Antibody Fv design against a phage gp6-like head-tail connector protein

The target is a phage gp6-like head-tail connector protein from Rhizobiaceae: MDQTRRFDDLDGGEAAGTARLNLEARMTVLEIVSITSLAMALDTSENANVDHAKGIASLILDTVHHRCRELGMTDEGSQSAHRYADELLSTALLSLYPNG

The starting Fv, numbered sequentially along each chain: VH: DVQLQESGPSLVKPSQTLSLTCSVTGDSITSNFWSWIRKFPGNRLEYMGYVNLNGGTVYNPSLKSRISITRDTSKNQYYLDLNSVTTEDTATYYCANYTLDYWGQGTLVTVSA VL: DIVLTQSPATLSVTPGNSVSLSCRASQSVLTSLHWYQQKSHESPRLLIKYADLSQSGIPSRFSGSGSGTDFTLSINSVETEDFGMYFCQQSATSSNTFGGGTKLEIK

All structures and binding effects described here come from computation, not experiment.

1. The first mutant combines VH Asn32 to Tyr with VH Leu53 to Phe, and is predicted to bind less strongly than the starting design, which serves as the reference. In the reference, VH Asn32 in CDR-H1 grazes target His66, and VH Leu53 in CDR-H2 rests against target Glu70. The mutant cannot be placed reliably on the target, so crowding by the two new rings is only a possible explanation.

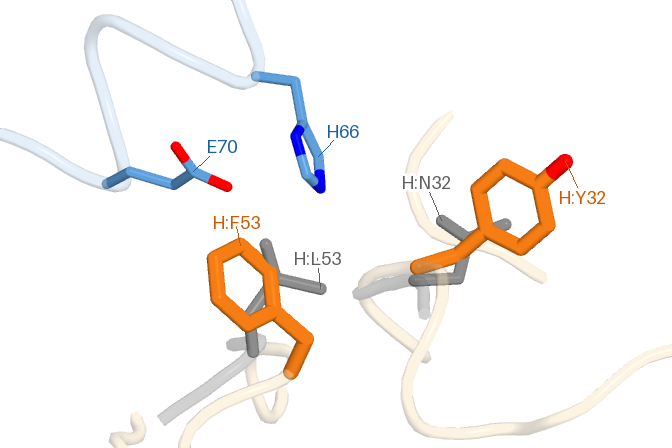
VH Asn32 to Tyr and VH Leu53 to Phe, with old side chains gray, new ones orange, and target His66 and Glu70 blue. Here and below, any dashes link polar atoms that lie close in one sampled model; a bond that most other predictions lack is treated as absent in the text.

2. VH Tyr98 to Lys with VL Leu53 to Phe gives a large loss in predicted affinity. VH Tyr98 in CDR-H3 lies against target His66 and hydrogen-bonds to Arg69, while VL Leu53 in CDR-L2 covers target Lys54, Ala57 and Ser58. No dependable binding geometry emerges. Trading a ring for a positive charge beside an arginine is plausibly costly, but the two effects cannot be separated.

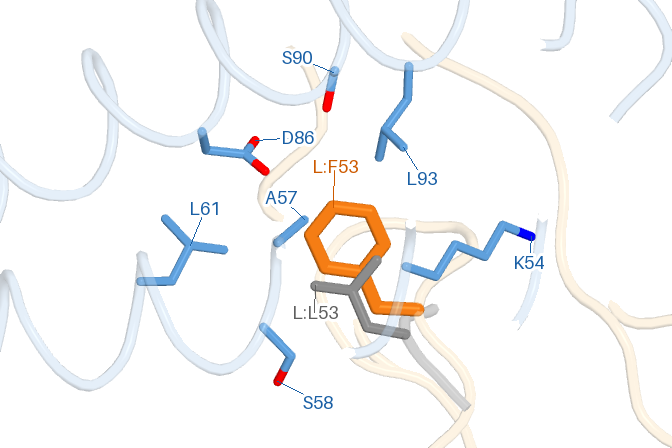
VL Leu53 to Phe, with target residues including Lys54, Ala57 and Ser58.

3. Relative to the reference, VL Val29 to Arg with VL Tyr50 to Arg makes a far poorer predicted binder. VL Val29 in CDR-L1 only brushes target Gln79, but VL Tyr50 in CDR-L2 sits against target Ser58, Leu61, His65 and His82 and hydrogen-bonds to Asp62. The new contacts are uncertain, though a flexible, charged arginine probably cannot reproduce the ring's broad packing.

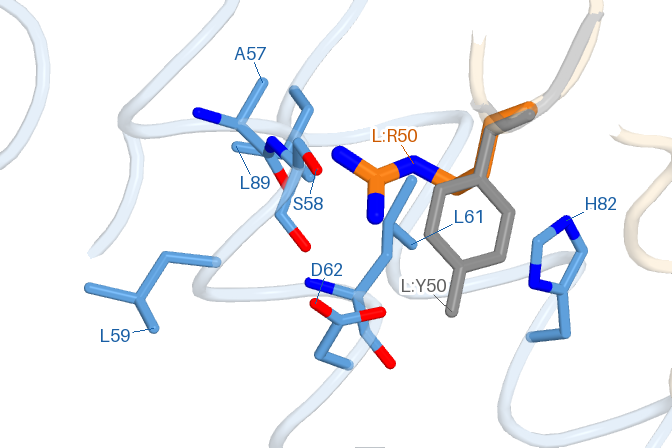
VL Tyr50 to Arg, overlaid on the reference pose near target Ser58, Leu61, Asp62 and His82.

4. Computed affinity after VL Thr31 to Ile and VL Leu53 to Met turns out much lower. Isoleucine lacks the hydroxyl through which VL Thr31 in CDR-L1 hydrogen-bonds to target His82, and methionine brings a more flexible chain to the patch at target Lys54, Ala57 and Ser58. Either could matter, and the modelled complex is too uncertain to tell.

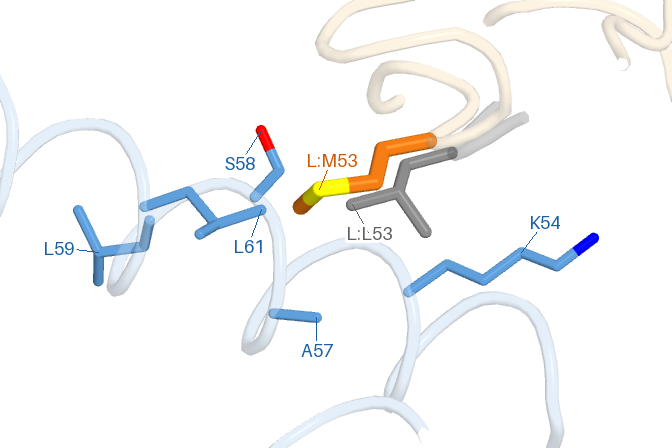
VL Leu53 to Met, overlaid on the reference pose near target Lys54, Ala57 and Ser58.

5. With VH Phe33 to Leu and VH Tyr50 to Leu, the modelled interaction loses much of its strength. VH Phe33 in CDR-H1 leans on target Arg69 and Glu70, and VH Tyr50 in CDR-H2 just reaches that arginine. The mutant has no well-defined placement. Aromatic faces often suit arginine, so losing both rings may leave it poorly supported.

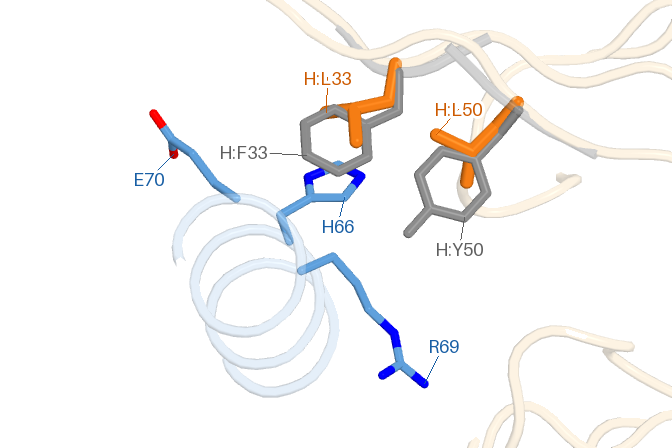
VH Phe33 to Leu and VH Tyr50 to Leu, overlaid on the reference pose near target His66, Arg69 and Glu70.

6. The mutant carrying VL Asp52 to Arg and VL Leu53 to Phe is predicted to bind more strongly than the reference. Where VL Asp52 in CDR-L2 hardly meets target Lys54, the arginine forms a salt bridge with target Asp86 and a hydrogen bond to Ser90. VL Phe53 keeps target Lys54 and Ala57 and exchanges Ser58 for the hydrophobic Leu93. A backbone hydrogen bond also appears between VL Ser28 and target Gln79. Charge pairing and hydrophobic reach could both contribute, and this mutant becomes the reference.

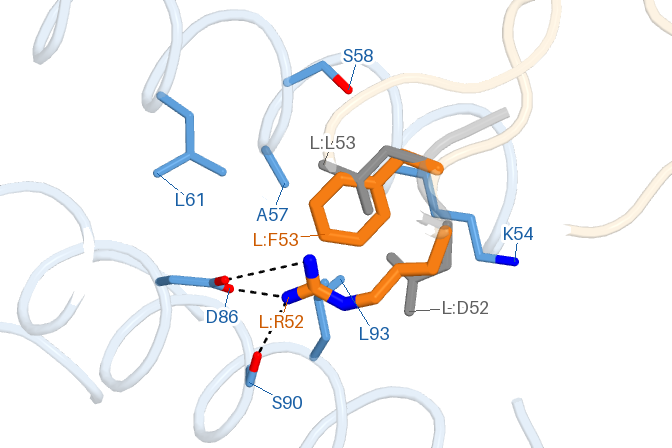
VL Asp52 to Arg and VL Leu53 to Phe, with target Lys54, Ala57, Asp86, Ser90 and Leu93.

7. VL Phe53 to Leu with VL Thr93 to Ser gives essentially no change in predicted affinity. Leucine regains target Ser58 in place of Leu93. In CDR-L3, VL Thr93 has a backbone hydrogen bond with target Arg69 and packs against Asp75, whereas serine only skims both. Unless the substitutions offset each other, this suggests that VL Arg52 matters more than VL Phe53 in the previous gain. The reference stays.

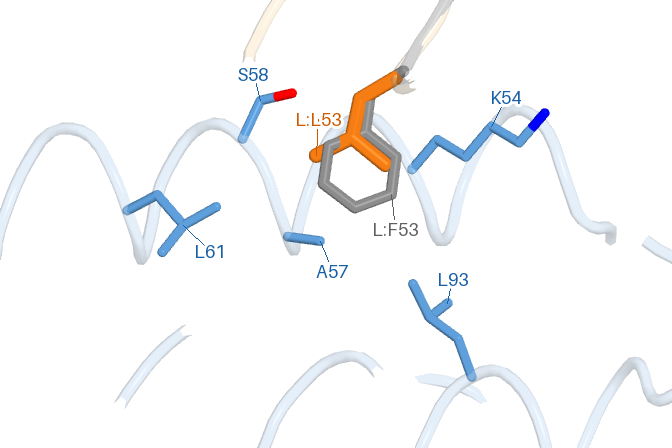
VL Phe53 to Leu, with target Lys54, Ala57, Ser58, Leu61 and Leu93.

8. Relative to the reference, VH Tyr98 to Phe with VL Leu30 to Asp makes a better predicted binder. VH Phe98 gives up the hydrogen bond to target Arg69 but packs against His65 and Arg69 as well as His66. In CDR-L1, VL Leu30 lies on polar target residues Gln79, His82 and Arg83. Aspartate instead forms a salt bridge with that arginine, plausibly a better chemical match. Nearby contacts also shift: VL Ser94 gains a backbone hydrogen bond with target Asp75, and VL Tyr50 leaves target His65. Neither substitution is tested alone, and both enter the reference.

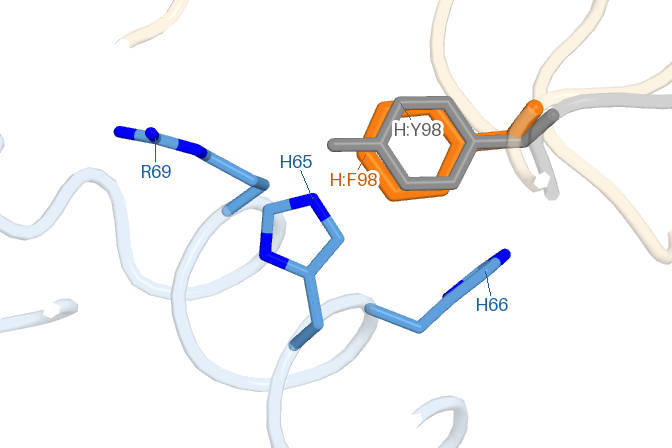
VH Tyr98 to Phe, with target His65, His66 and Arg69.

9. Computed affinity following VH Tyr50 to Thr and VL Ser32 to Thr is far lower. VH Tyr50 makes only glancing contact with target Arg69, while VL Ser32 in CDR-L1 hydrogen-bonds to target His82. No trustworthy complex results. The added methyl in VL might disturb that bond, or the VH ring might support the neighbouring loops.

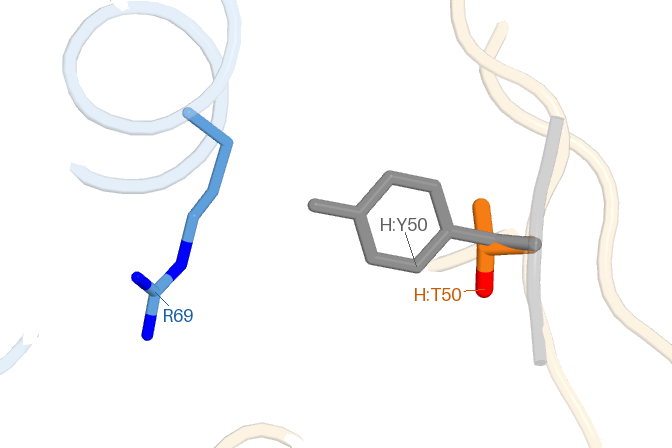
VH Tyr50 to Thr, overlaid on the reference pose near target Arg69.

10. With VL Ser32 to Asn and VL Tyr50 to Trp, the predicted interaction weakens sharply. Both original residues contact target His82, and VL Tyr50 also hydrogen-bonds to the side chain and backbone of target Asp62. The mutant's position is unresolved, but tryptophan lacks the tyrosine hydroxyl, and two larger side chains may overfill this site.

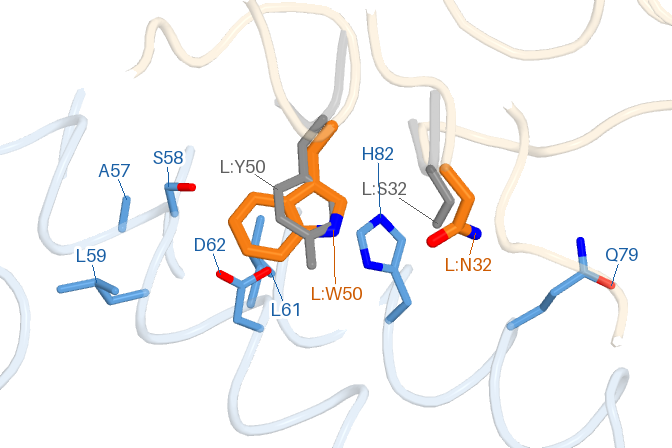
VL Ser32 to Asn and VL Tyr50 to Trp, overlaid on the reference pose near target Leu61, Asp62 and His82.

11. The mutant with VH Tyr50 to Phe and VL Arg52 to Tyr is expected to bind far less strongly than the reference. The VH substitution removes only a hydroxyl near target Arg69, whereas the VL substitution removes the charge that pairs with target Asp86. The lost salt bridge seems the likelier cause, although there is no reliable structure and the hydroxyl may also matter.

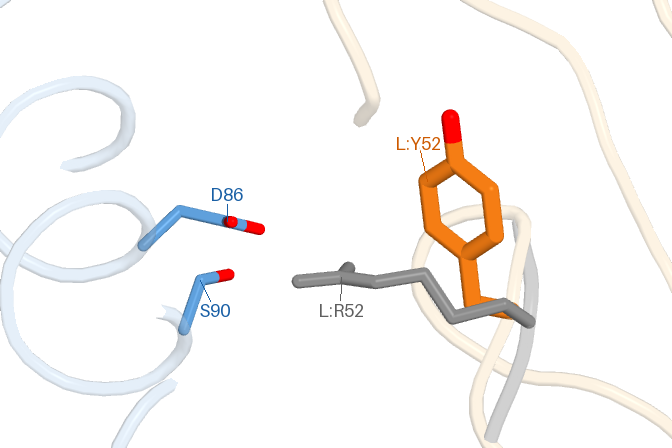
VL Arg52 to Tyr, overlaid on the reference pose near target Asp86 and Ser90.

12. VL Phe53 to Tyr with VL Ala92 to Ile brings a large loss in computed affinity. Both positions keep their partners: VL Tyr53 covers the same patch, and VL Ile92 in CDR-L3 still meets target Arg69 and Gln79. Elsewhere, VL Asp30 gains packing against target Gln79, but VL Thr31 loses its packing against target Asp86, and VL Ser28 and VL Ser94 lose their backbone hydrogen bonds. The direct contacts do not explain the drop, so added bulk may be displacing nearby loops.

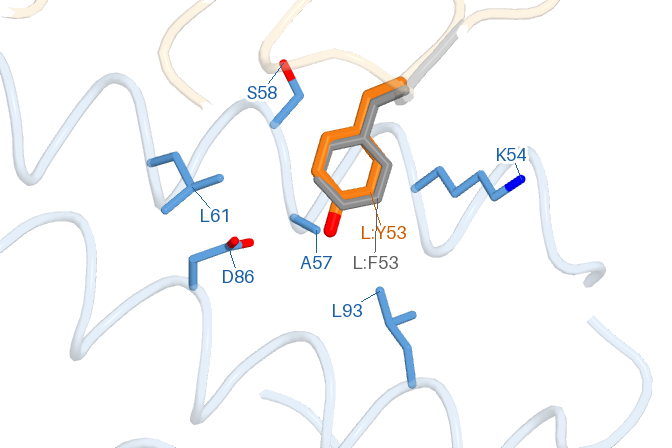
VL Phe53 to Tyr, with target Lys54, Ala57, Ser58, Leu61 and Leu93.

13. Against the reference, VH Phe33 to Gln with VL Tyr50 to Gln makes a much poorer predicted binder. VH Phe33 now spans target His66, Arg69 and Glu70, and VL Tyr50 links target Ser58, Leu61, Asp62 and His82. The mutant finds no convincing fit. Glutamine can hydrogen-bond, but probably cannot make up for removing both rings at once.

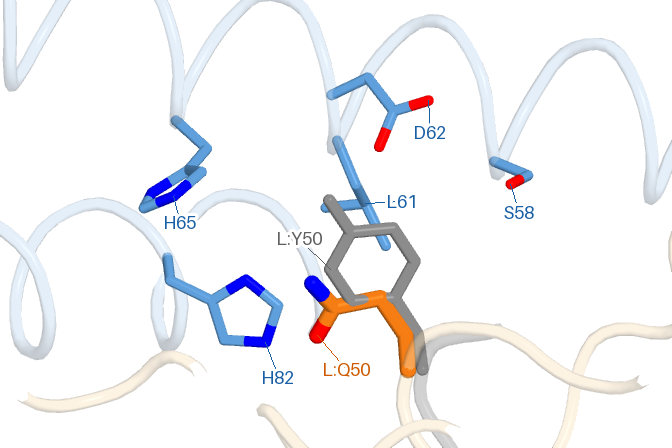
VL Tyr50 to Gln, overlaid on the reference pose near target Ser58, Leu61, Asp62 and His82.

14. Predicted affinity after VH Asp101 to Glu and VL Ser91 to Tyr turns out much lower. The longer acid in CDR-H3 remains close to the like-charged target Asp62. In CDR-L3, VL Ser91 scarcely touches target His65 and Arg69. Tyrosine there gains a backbone hydrogen bond with that arginine, as VL Ala92 loses its own. VH Phe98 also stops packing against target His65, and VL Thr31 against target Asp86, suggesting that the larger residues disturb their neighbours without relieving the repulsion.

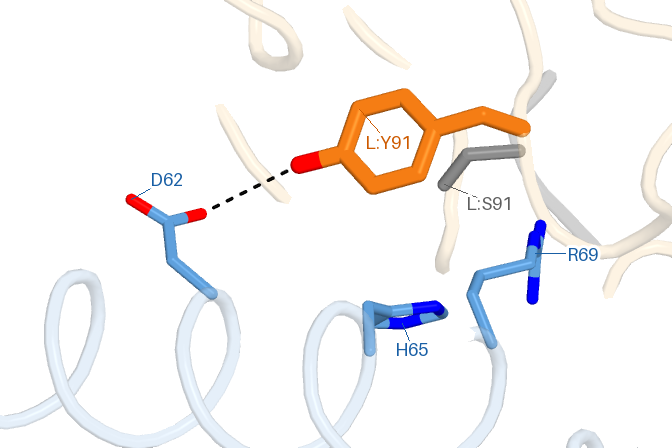
VL Ser91 to Tyr, with target Asp62, His65 and Arg69.

15. With VL Ser91 to Arg and VL Ala92 to Leu, the modelled interaction loses strength. Arginine only grazes target Asp62, His65 and Arg69, forming no salt bridge, and leucine repeats alanine's contacts. VH Asp101 no longer sits close to target Asp62, but hydrogen bonds from VL Ser28 to target Gln79 and VL Ser32 to target His82 disappear, perhaps outweighing that relief.

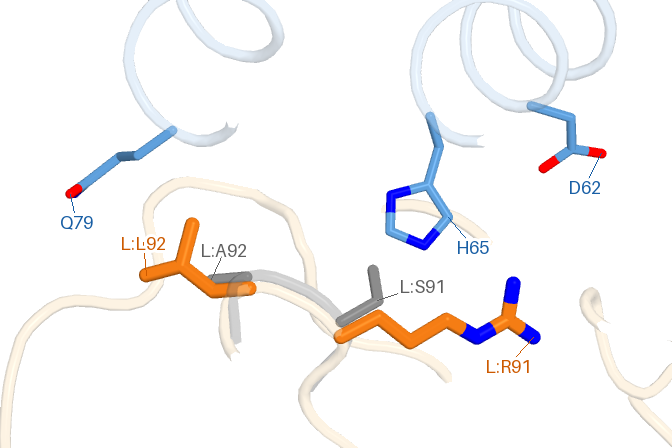
VL Ser91 to Arg and VL Ala92 to Leu, with target Asp62, His65 and Gln79.

16. The mutant pairing VH Phe98 to Trp with VL Thr31 to Gln is predicted to bind far more weakly than the reference. VH Phe98 fits against target His65, His66 and Arg69, and VL Thr31 hydrogen-bonds to target His82 and Asp86. The new contacts cannot be established, but either replacement may be too large to preserve that geometry.

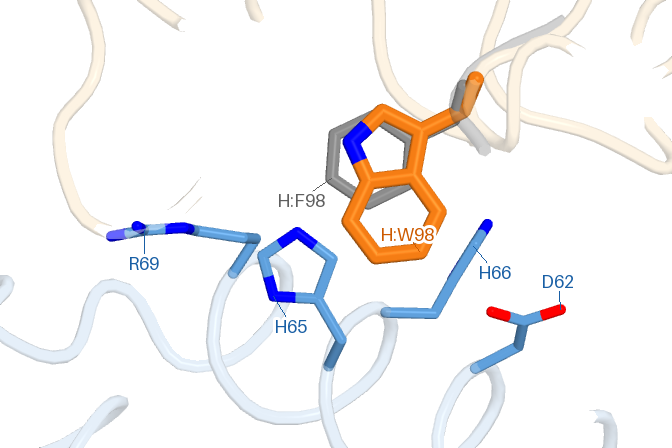
VH Phe98 to Trp, overlaid on the reference pose near target His65, His66 and Arg69.

17. VH Phe33 to Glu with VL Ser91 to Ile gives a gain in predicted affinity. VH Glu33 gives up the ring's packing against target Arg69 and Glu70, but stays on His66 and adds a hydrogen bond to it, despite the nearby negative charge of target Glu70. VL Ile91 packs against target His65, which serine hardly reaches. Target Arg69 now makes backbone hydrogen bonds with VL Ile91 and VL Thr93 instead of VL Ala92, and loses its packing with VH Phe98. The close approach of VH Asp101 to target Asp62 also disappears. Better engagement of the histidines may explain the gain, though neither substitution can take the credit alone. Both are kept.

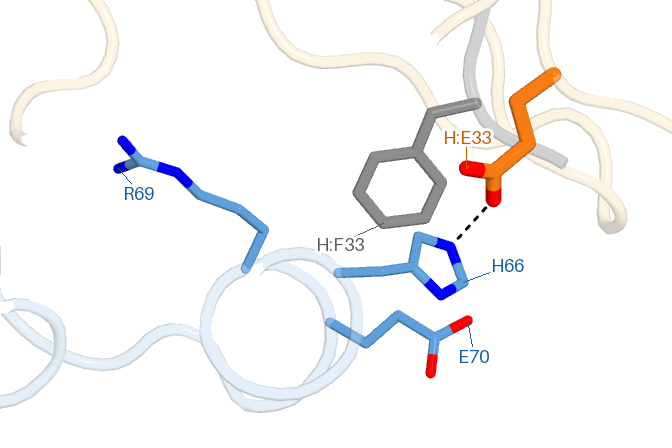
VH Phe33 to Glu, with target His66, Arg69 and Glu70.

Mutant 17 is the best design overall, carrying VH Phe33 to Glu, VH Tyr98 to Phe, VL Leu30 to Asp, VL Asp52 to Arg, VL Leu53 to Phe and VL Ser91 to Ile. It is predicted to bind far better than the starting Fv, with moderate confidence in the modelled interface.

Its sequence: VH: DVQLQESGPSLVKPSQTLSLTCSVTGDSITSNEWSWIRKFPGNRLEYMGYVNLNGGTVYNPSLKSRISITRDTSKNQYYLDLNSVTTEDTATYYCANFTLDYWGQGTLVTVSA VL: DIVLTQSPATLSVTPGNSVSLSCRASQSVDTSLHWYQQKSHESPRLLIKYARFSQSGIPSRFSGSGSGTDFTLSINSVETEDFGMYFCQQIATSSNTFGGGTKLEIK

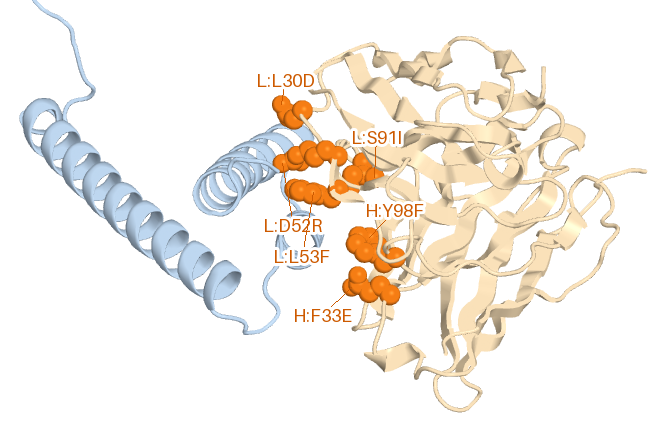
The whole complex, with the target pale blue, the Fv pale orange and side chains that differ from the start as orange spheres.

On this helical surface, the predictions favor an interface carried mainly by VL, with complementary charges: VL Asp30 facing target Arg83, VL Arg52 facing target Asp86, and the framework residue VL Lys49, never varied here, facing target Asp62. They favor keeping VL Tyr50 for its ring and hydroxyl, and the small hydroxyl-bearing VL Thr31 and VL Ser32 beside target His82. VL position 53 appears to accept either phenylalanine or leucine as its hydrophobic side chain. Around target His65 and His66, the preferred combination is a branched aliphatic VL Ile91, an aromatic VH Phe98 and a hydrogen-bonding VH Glu33, with CDR-L3 holding target Arg69 through backbone hydrogen bonds.

The predictions disfavor mutants that replace Tyr50 in either VH or VL, enlarge VL Thr31, VL Ser32 or VL Ala92, put tyrosine or arginine at VL position 91, or put lysine or tryptophan at VH position 98. Because every mutant carries two substitutions, each preference at a single position remains an inference.